Designing a minibinder against an HPt domain-containing protein from Arthrobacter

Target sequence: MCGRPIDGQEGGSNMPKVAPLVSLEALRRLAAELEDEETCRTFVGSFIGTWDERQARLRQAIQASDAKAAMDVVLSVKVSSAMAGAGRLSQLAGNLQVMLLRLGEDIRTSCTMDLFEEIRACGCATMVQLQADYLEPQTGDRGI

Starting binder sequence: MEKRKKKKKFRRLLLVFLRYVAKMIEEPDDEEERKAIREFVKNFVYKAFSGSPEKKEEYKEDYPEVMEVLRELGLIDEEEEE

Here is the predicted structure of the unmutated complex.
Amino acid sequence: MCGRPIDGQEGGSNMPKVAPLVSLEALRRLAAELEDEETCRTFVGSFIGTWDERQARLRQAIQASDAKAAMDVVLSVKVSSAMAGAGRLSQLAGNLQVMLLRLGEDIRTSCTMDLFEEIRACGCATMVQLQADYLEPQTGDRGI
Amino acid sequence: MEKRKKKKKFRRLLLVFLRYVAKMIEEPDDEEERKAIREFVKNFVYKAFSGSPEKKEEYKEDYPEVMEVLRELGLIDEEEEE
């Protein structure tokens, strides 16, 4: 039942490469699309600041076997992490999305919880790196 | 002036969000996956408009480009019968 649904898919692009936790290039592109660095920084701050609540909602939805709520949260993570340059977290969220669609109604399984824990750990590491490398970089380290 | 700057920033963020959603809809060949993404966006739109007719009108009047992108992506039909 629980295969290894995520091991062979770490790349997520058309080449099998491991996405970084944070892409500062993706964040520069987001700021350019927003036409405002301040808006980009505010978005990233909110992404970091809401992570604990968002992961808790995902865990609660899985534990309640609420597939619709779990899908809503996981797609929110997928989109917001892609925007924030967090490609690895976005790929893991996409993996959980696929698993939820395959399982249908009974989503509270050990495989689902294992993938959730992987998302939680990756998300925590991602938020630490976003804080260190984007919001509070060392002096002179703003350029990518 | 400050209210106008906040509206412009919010409009830009929404348009960028919708571009990322469009990529998510385009990637899969799986109809169930696309259906889930469409439902996610419908729930997002419902939350943005819920609670107040004034908020609904504010979106239509103040952010016409957002409404146009949603229609181009097939995420809203026509005004709404639902």

All structures and effects on binding described here are computed, and none has been tested by experiment.

1. What does the mutation K47Y do in the binder's second helix? It is computed to be unfavorable. The lysine only grazes the target's D72, and the tyrosine finds no lasting contact at all. Even a loosely placed positive charge may be worth more near that aspartate than a neutral ring. The starting sequence remains the working design.

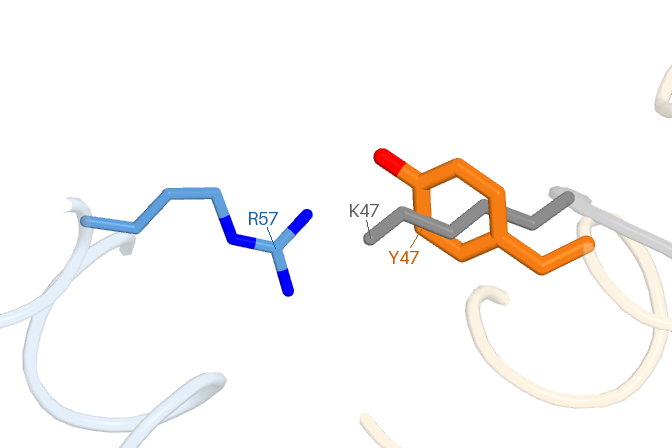
K47Y is shown near target R57 with the old binder laid onto the new pose, the old side chain in gray, the new one in orange and target residues in blue. Dashes in these pictures mark polar contacts in a single prediction; a bond that most other predictions lack is treated as absent in the text.

2. How does V16I, in the binder's first helix, fare? It comes out behind in the prediction and is dropped. Valine lies against target E33 and L34, and isoleucine keeps both while also reaching L30. Elsewhere, binder R19 gains a salt bridge to target E33, and binder K9 loses its bridge to E38 but meets T39. These contacts do not readily explain the loss.

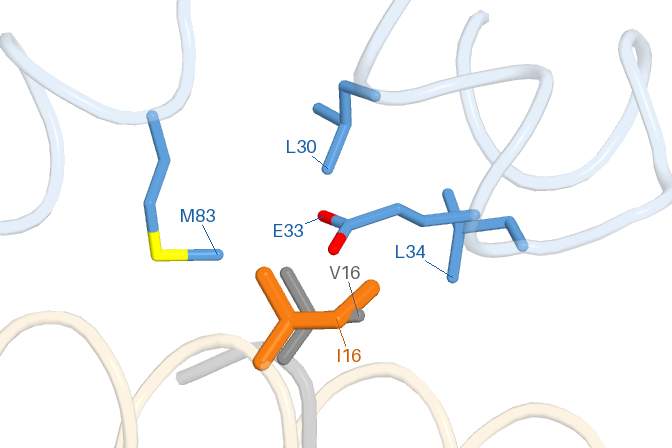
V16I is shown with target L30, E33, L34 and M83.

3. What happens when the binder takes V16E and E33L together? The result is a large predicted loss, and neither is kept. Beforehand, binder V16 touches target E33 and L34, while the binder's own E33, in the second helix, rests on target L101. Afterward the binder cannot be placed reliably. A glutamate beside a leucine and another acid is a plausible cause, but this trial cannot separate the mutations.

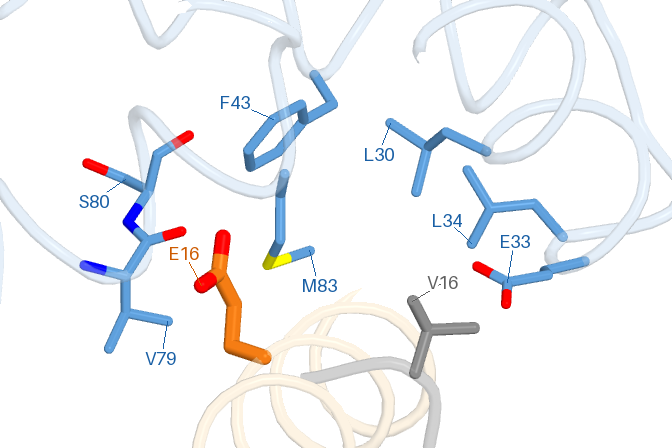
V16E is shown with target residues including L30, E33, L34 and F43, with the variant laid onto the earlier design's pose.

4. What is the effect of L13D in the first helix? The predicted effect is strongly negative, so leucine stays. Binder L13 sits against target L34, and with aspartate the model finds no dependable arrangement of the complex. A short, charged side chain probably gives up the hydrophobic contact and is also costly to shield from water.

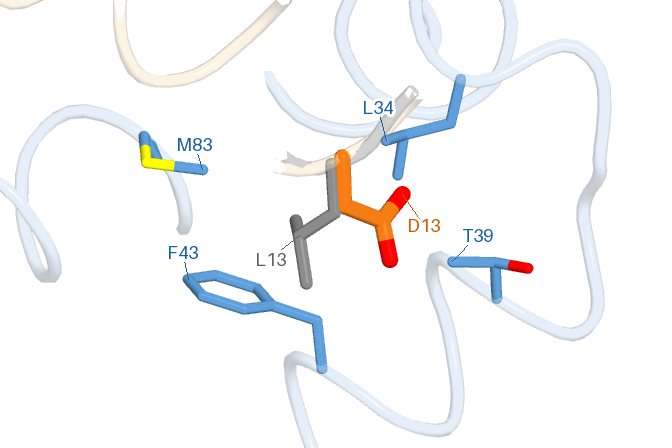
L13D is shown with target L34, T39, F43 and M83, with the variant laid onto the earlier design's pose.

5. How do K9Y and E39K, one in each of the first two helices, compare with the working design? The pair is inferior by the score and is set aside. Binder K9 forms salt bridges with target D36 and E38, whereas tyrosine merely leans on D36 and T39. Binder E39 pairs with target K68, and lysine puts a like charge there instead. Both mutations remove charge attraction, so either could contribute.

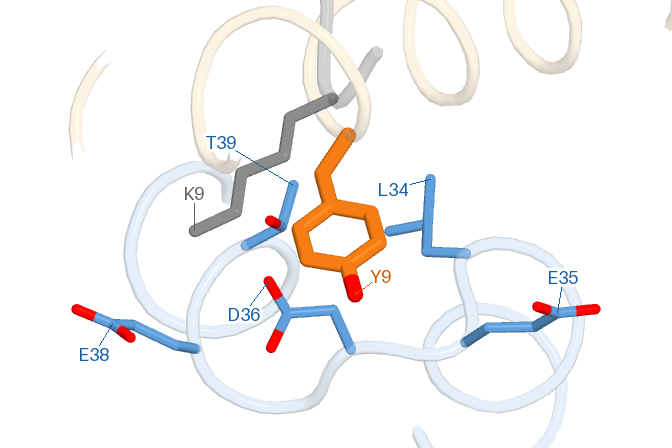
K9Y is shown with target L34, E35, D36, E38 and T39.

6. What follows from F40N in the second helix? It brings a predicted gain and becomes the working design. Phenylalanine covers target D72, L75 and S76, while the smaller asparagine touches M71. Binder M24 now reaches target L75, binder I37 meets Q97, and binder E27 forms a salt bridge with K78, although binder K9 loses its bridge to E38. Removing the ring may let the helices settle more closely against the target.

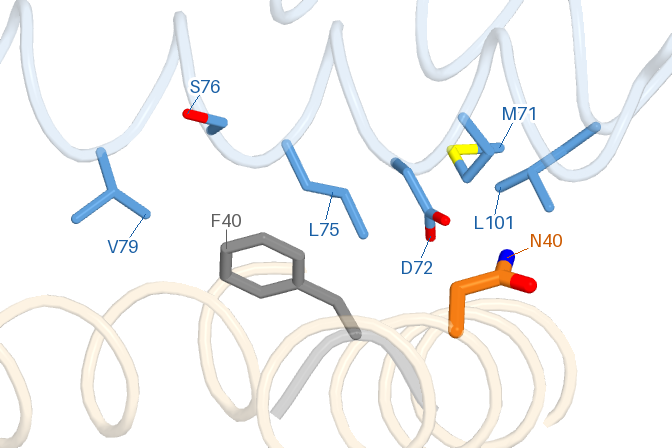
F40N is shown with target M71, D72, L75, S76, V79 and L101.

7. What does E27V do in the first helix? It comes out far behind in the prediction, and glutamate is retained. The salt bridge from binder E27 to target K78 disappears, valine has no consistent partner, and the binder shifts on the target. This suggests that the charge pair helps position the helix, a job that a short hydrocarbon side chain cannot take over.

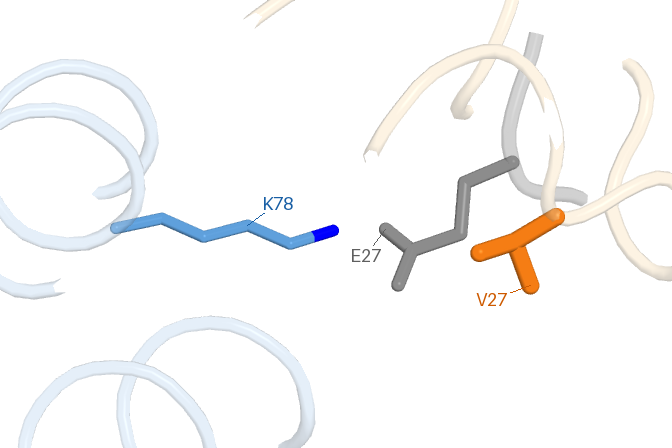
E27V is shown with target K78.

8. How does A36V in the second helix perform? The prediction is essentially unchanged, and the working design keeps alanine. Binder A36 now rests on target L101, and valine does the same. There appears to be room for a slightly larger hydrophobic group, but it reaches no new partner.

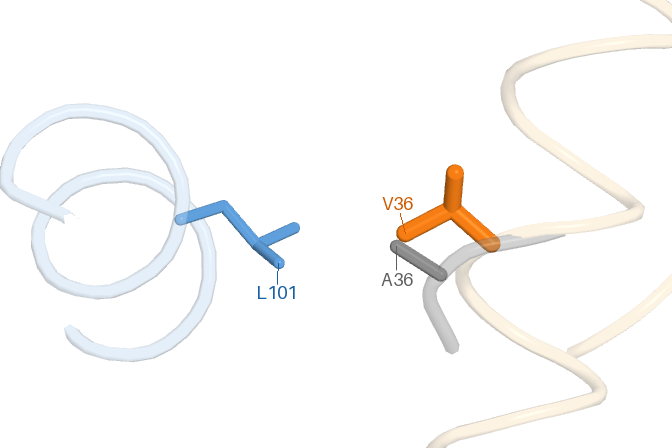
A36V is shown with target L101.

9. What comes of making R12Y and L13K together in the first helix? The combination is computed to be highly unfavorable and is discarded. Binder R12 lies along target L34 and E35 and forms a salt bridge with the latter, while binder L13 touches L34 and F43. The variant has no reliable binding position. As with L13D, a charge lands on a hydrophobic patch, but losing the arginine could matter too.

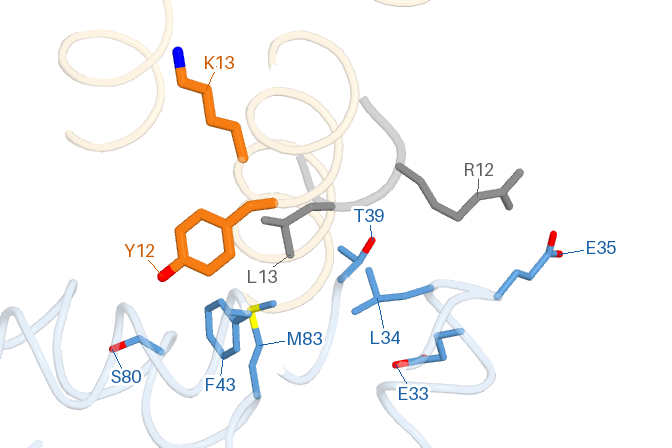
R12Y and L13K are shown with target residues including L34, E35 and F43, with the variant laid onto the earlier design's pose.

10. How does E27Q in the first helix turn out? The predicted effect is negative, though milder than with valine, and E27 stays. Glutamine has nearly the shape of glutamate but no charge, and it replaces the bridge to target K78 with no stable contact. Binder R12 also stops packing against target E35. Together, the glutamine and valine results suggest that the negative charge itself is useful here.

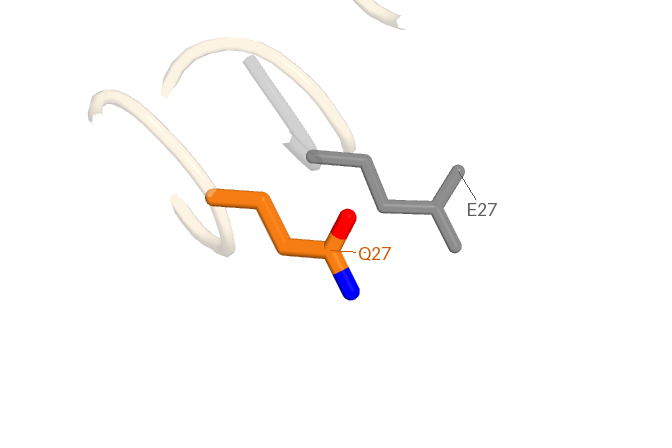
E27Q is shown with the old binder laid onto the new pose and no target residue close enough to be drawn.

11. What do R12F and V21M, both in the first helix, do as a pair? They produce a large predicted loss and are not carried forward. In the working design, binder R12 engages target L34 and E35, and binder V21 touches V79. With the mutations, the placement of the binder becomes uncertain. Phenylalanine cannot form the bridge to E35, and methionine may crowd V79. Neither is tested alone, so the cause stays open.

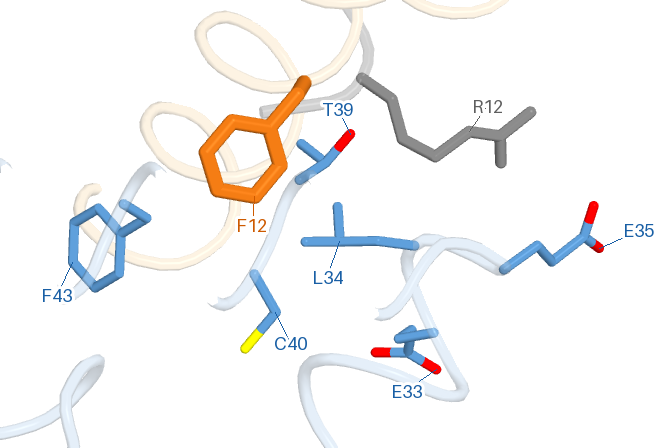
R12F is shown with target E33, L34, E35, T39, C40 and F43.

12. Where does F17E, in the first helix, leave the design? It is far inferior by the score, so phenylalanine remains. The ring of binder F17 lies on target V79 and M83. Glutamate keeps only the M83 contact, and the binder moves. These nonpolar side chains offer nothing to offset a charge, which probably makes them poor neighbors for an acid.

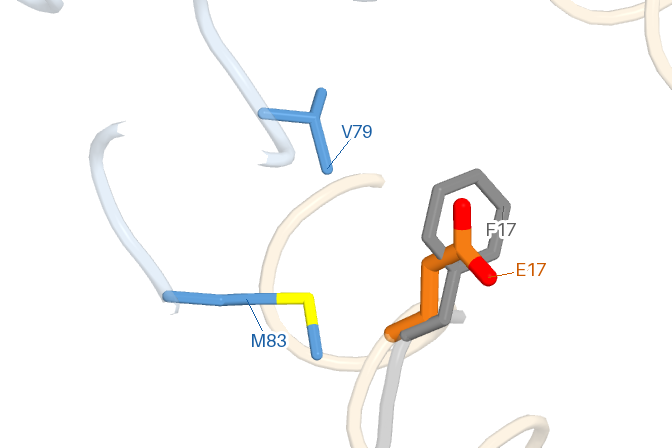
F17E is shown with target V79 and M83.

13. What results from combining E27M in the first helix with I37L in the second? The variant falls far behind in the prediction and is dropped. Binder E27 pairs with target K78 and binder I37 touches Q97 before the change, but no trustworthy arrangement emerges after it. Losing the charge at position 27 fits the earlier results there, although the share of I37L is unknown.

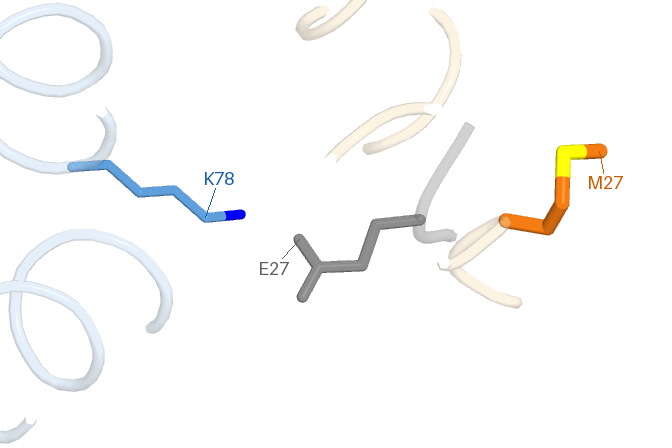
E27M is shown with target K78, with the variant laid onto the earlier design's pose.

14. How do I37T and F44M fare together in the second helix? They are computed to be favorable, and both enter the working design. Where isoleucine simply touches target Q97, threonine makes a hydrogen bond to it. At binder position 44, phenylalanine contacts target S76, whereas the flexible methionine lies against D72 and L75. A polar partner for the glutamine and a hydrophobic one for the leucine both make chemical sense, but neither can be credited separately.

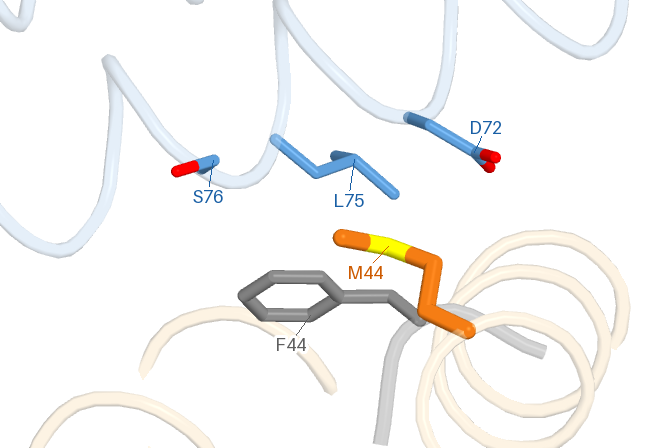
F44M is shown with target D72, L75 and S76.

15. What does E33L do on its own in the binder's second helix? It comes out ahead in the prediction and joins the working design. By this stage the binder's glutamate has no regular contact with the target, while leucine settles against target V98, probably adding useful hydrophobic packing. This points to V16E as the likelier cause of the loss in trial 3, though the surrounding design has changed since then.

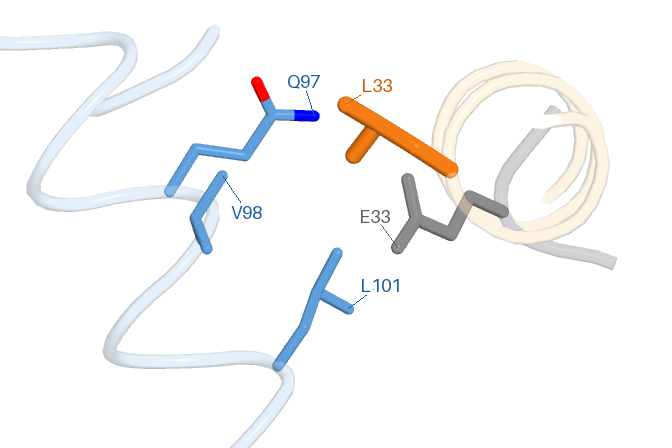
E33L is shown with target Q97, V98 and L101.

16. How does F17Y in the first helix compare? It gives a predicted loss and is not adopted. Tyrosine touches target V79 and M83 just as phenylalanine does. Binder N40 loses its contact with target L75, and binder M44 exchanges D72 for S76. The bridge from binder E27 to target K78, absent from the current working design, returns. As with F17E, a polar group may be unwelcome on this patch, though here the ring is preserved and the loss is smaller.

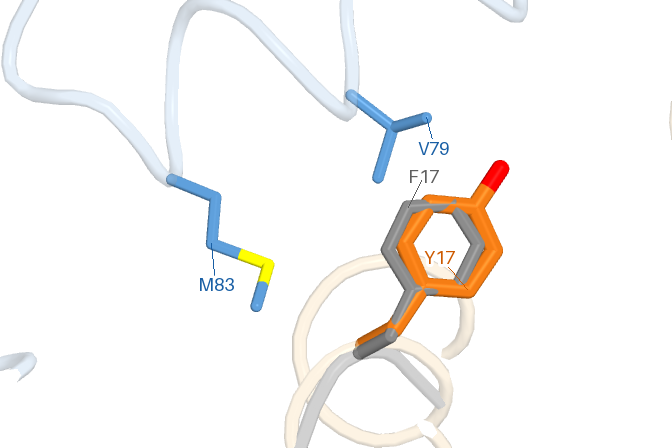
F17Y is shown with target V79 and M83.

17. What is the effect of K9R in the first helix? The computed result is about level with the working design, which keeps lysine. Arginine preserves the salt bridge to target D36 without the lysine's packing against it, and binder R12 gains a hydrogen bond to the backbone of target L34. Either positive side chain seems adequate beside this acidic loop.

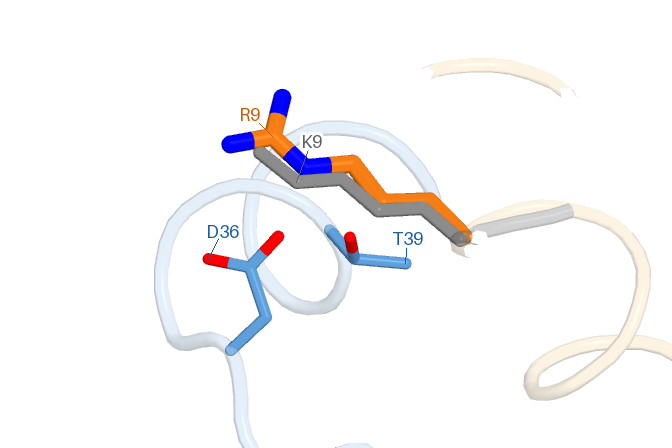
K9R is shown with target D36 and T39.

The best design overall is the one from trial 15, carrying E33L, I37T, F40N and F44M. It is far superior to the start by the score, and its interface is modeled with confidence.

Final binder sequence: MEKRKKKKKFRRLLLVFLRYVAKMIEEPDDEELRKATRENVKNMVYKAFSGSPEKKEEYKEDYPEVMEVLRELGLIDEEEEE

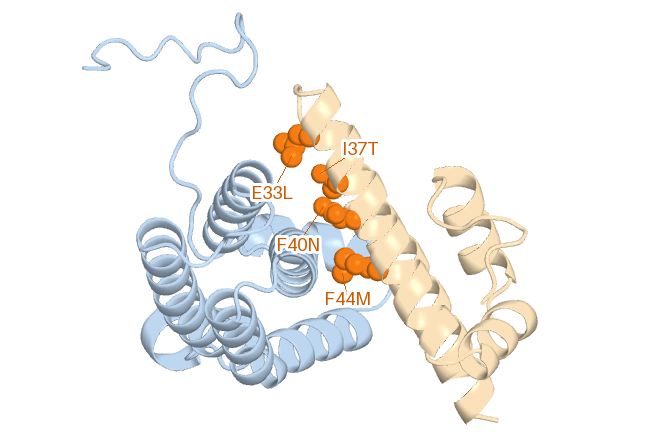
The whole final complex is shown with the target in pale blue, the binder in pale orange and the side chains that differ from the start as orange spheres.

What does this target want from a binder? The predictions favor a hydrophobic face on the first helix, with binder L13 on target L34 and F43, V16 on E33 and L34, and F17 on V79 and M83. Binder Y20 and M24 are never varied, but extend this face across target A82, M83, L75, K78 and V79. Around it, the predictions favor complementary charges: lysine or arginine at binder position 9 for target D36, and R12 for E35, although R12 is only replaced in paired mutations. Glutamate is preferred at binder position 27, even though its bridge to target K78 is not a steady feature of the final model.

On the second helix, the predictions favor binder L33 against target V98, alanine or valine at position 36 against L101, and the compact N40 beside M71 and L75. Binder T37, hydrogen bonded to target Q97, and M44, against D72 and L75, are supported as a pair. Binder K47 ends up in a salt bridge with target D72. The changes to avoid, according to the predictions, are charges on the hydrophobic face, a hydroxyl on the ring at position 17, the larger isoleucine at 16, a return to phenylalanine at 40, and swaps that remove the complementary charges around the interface.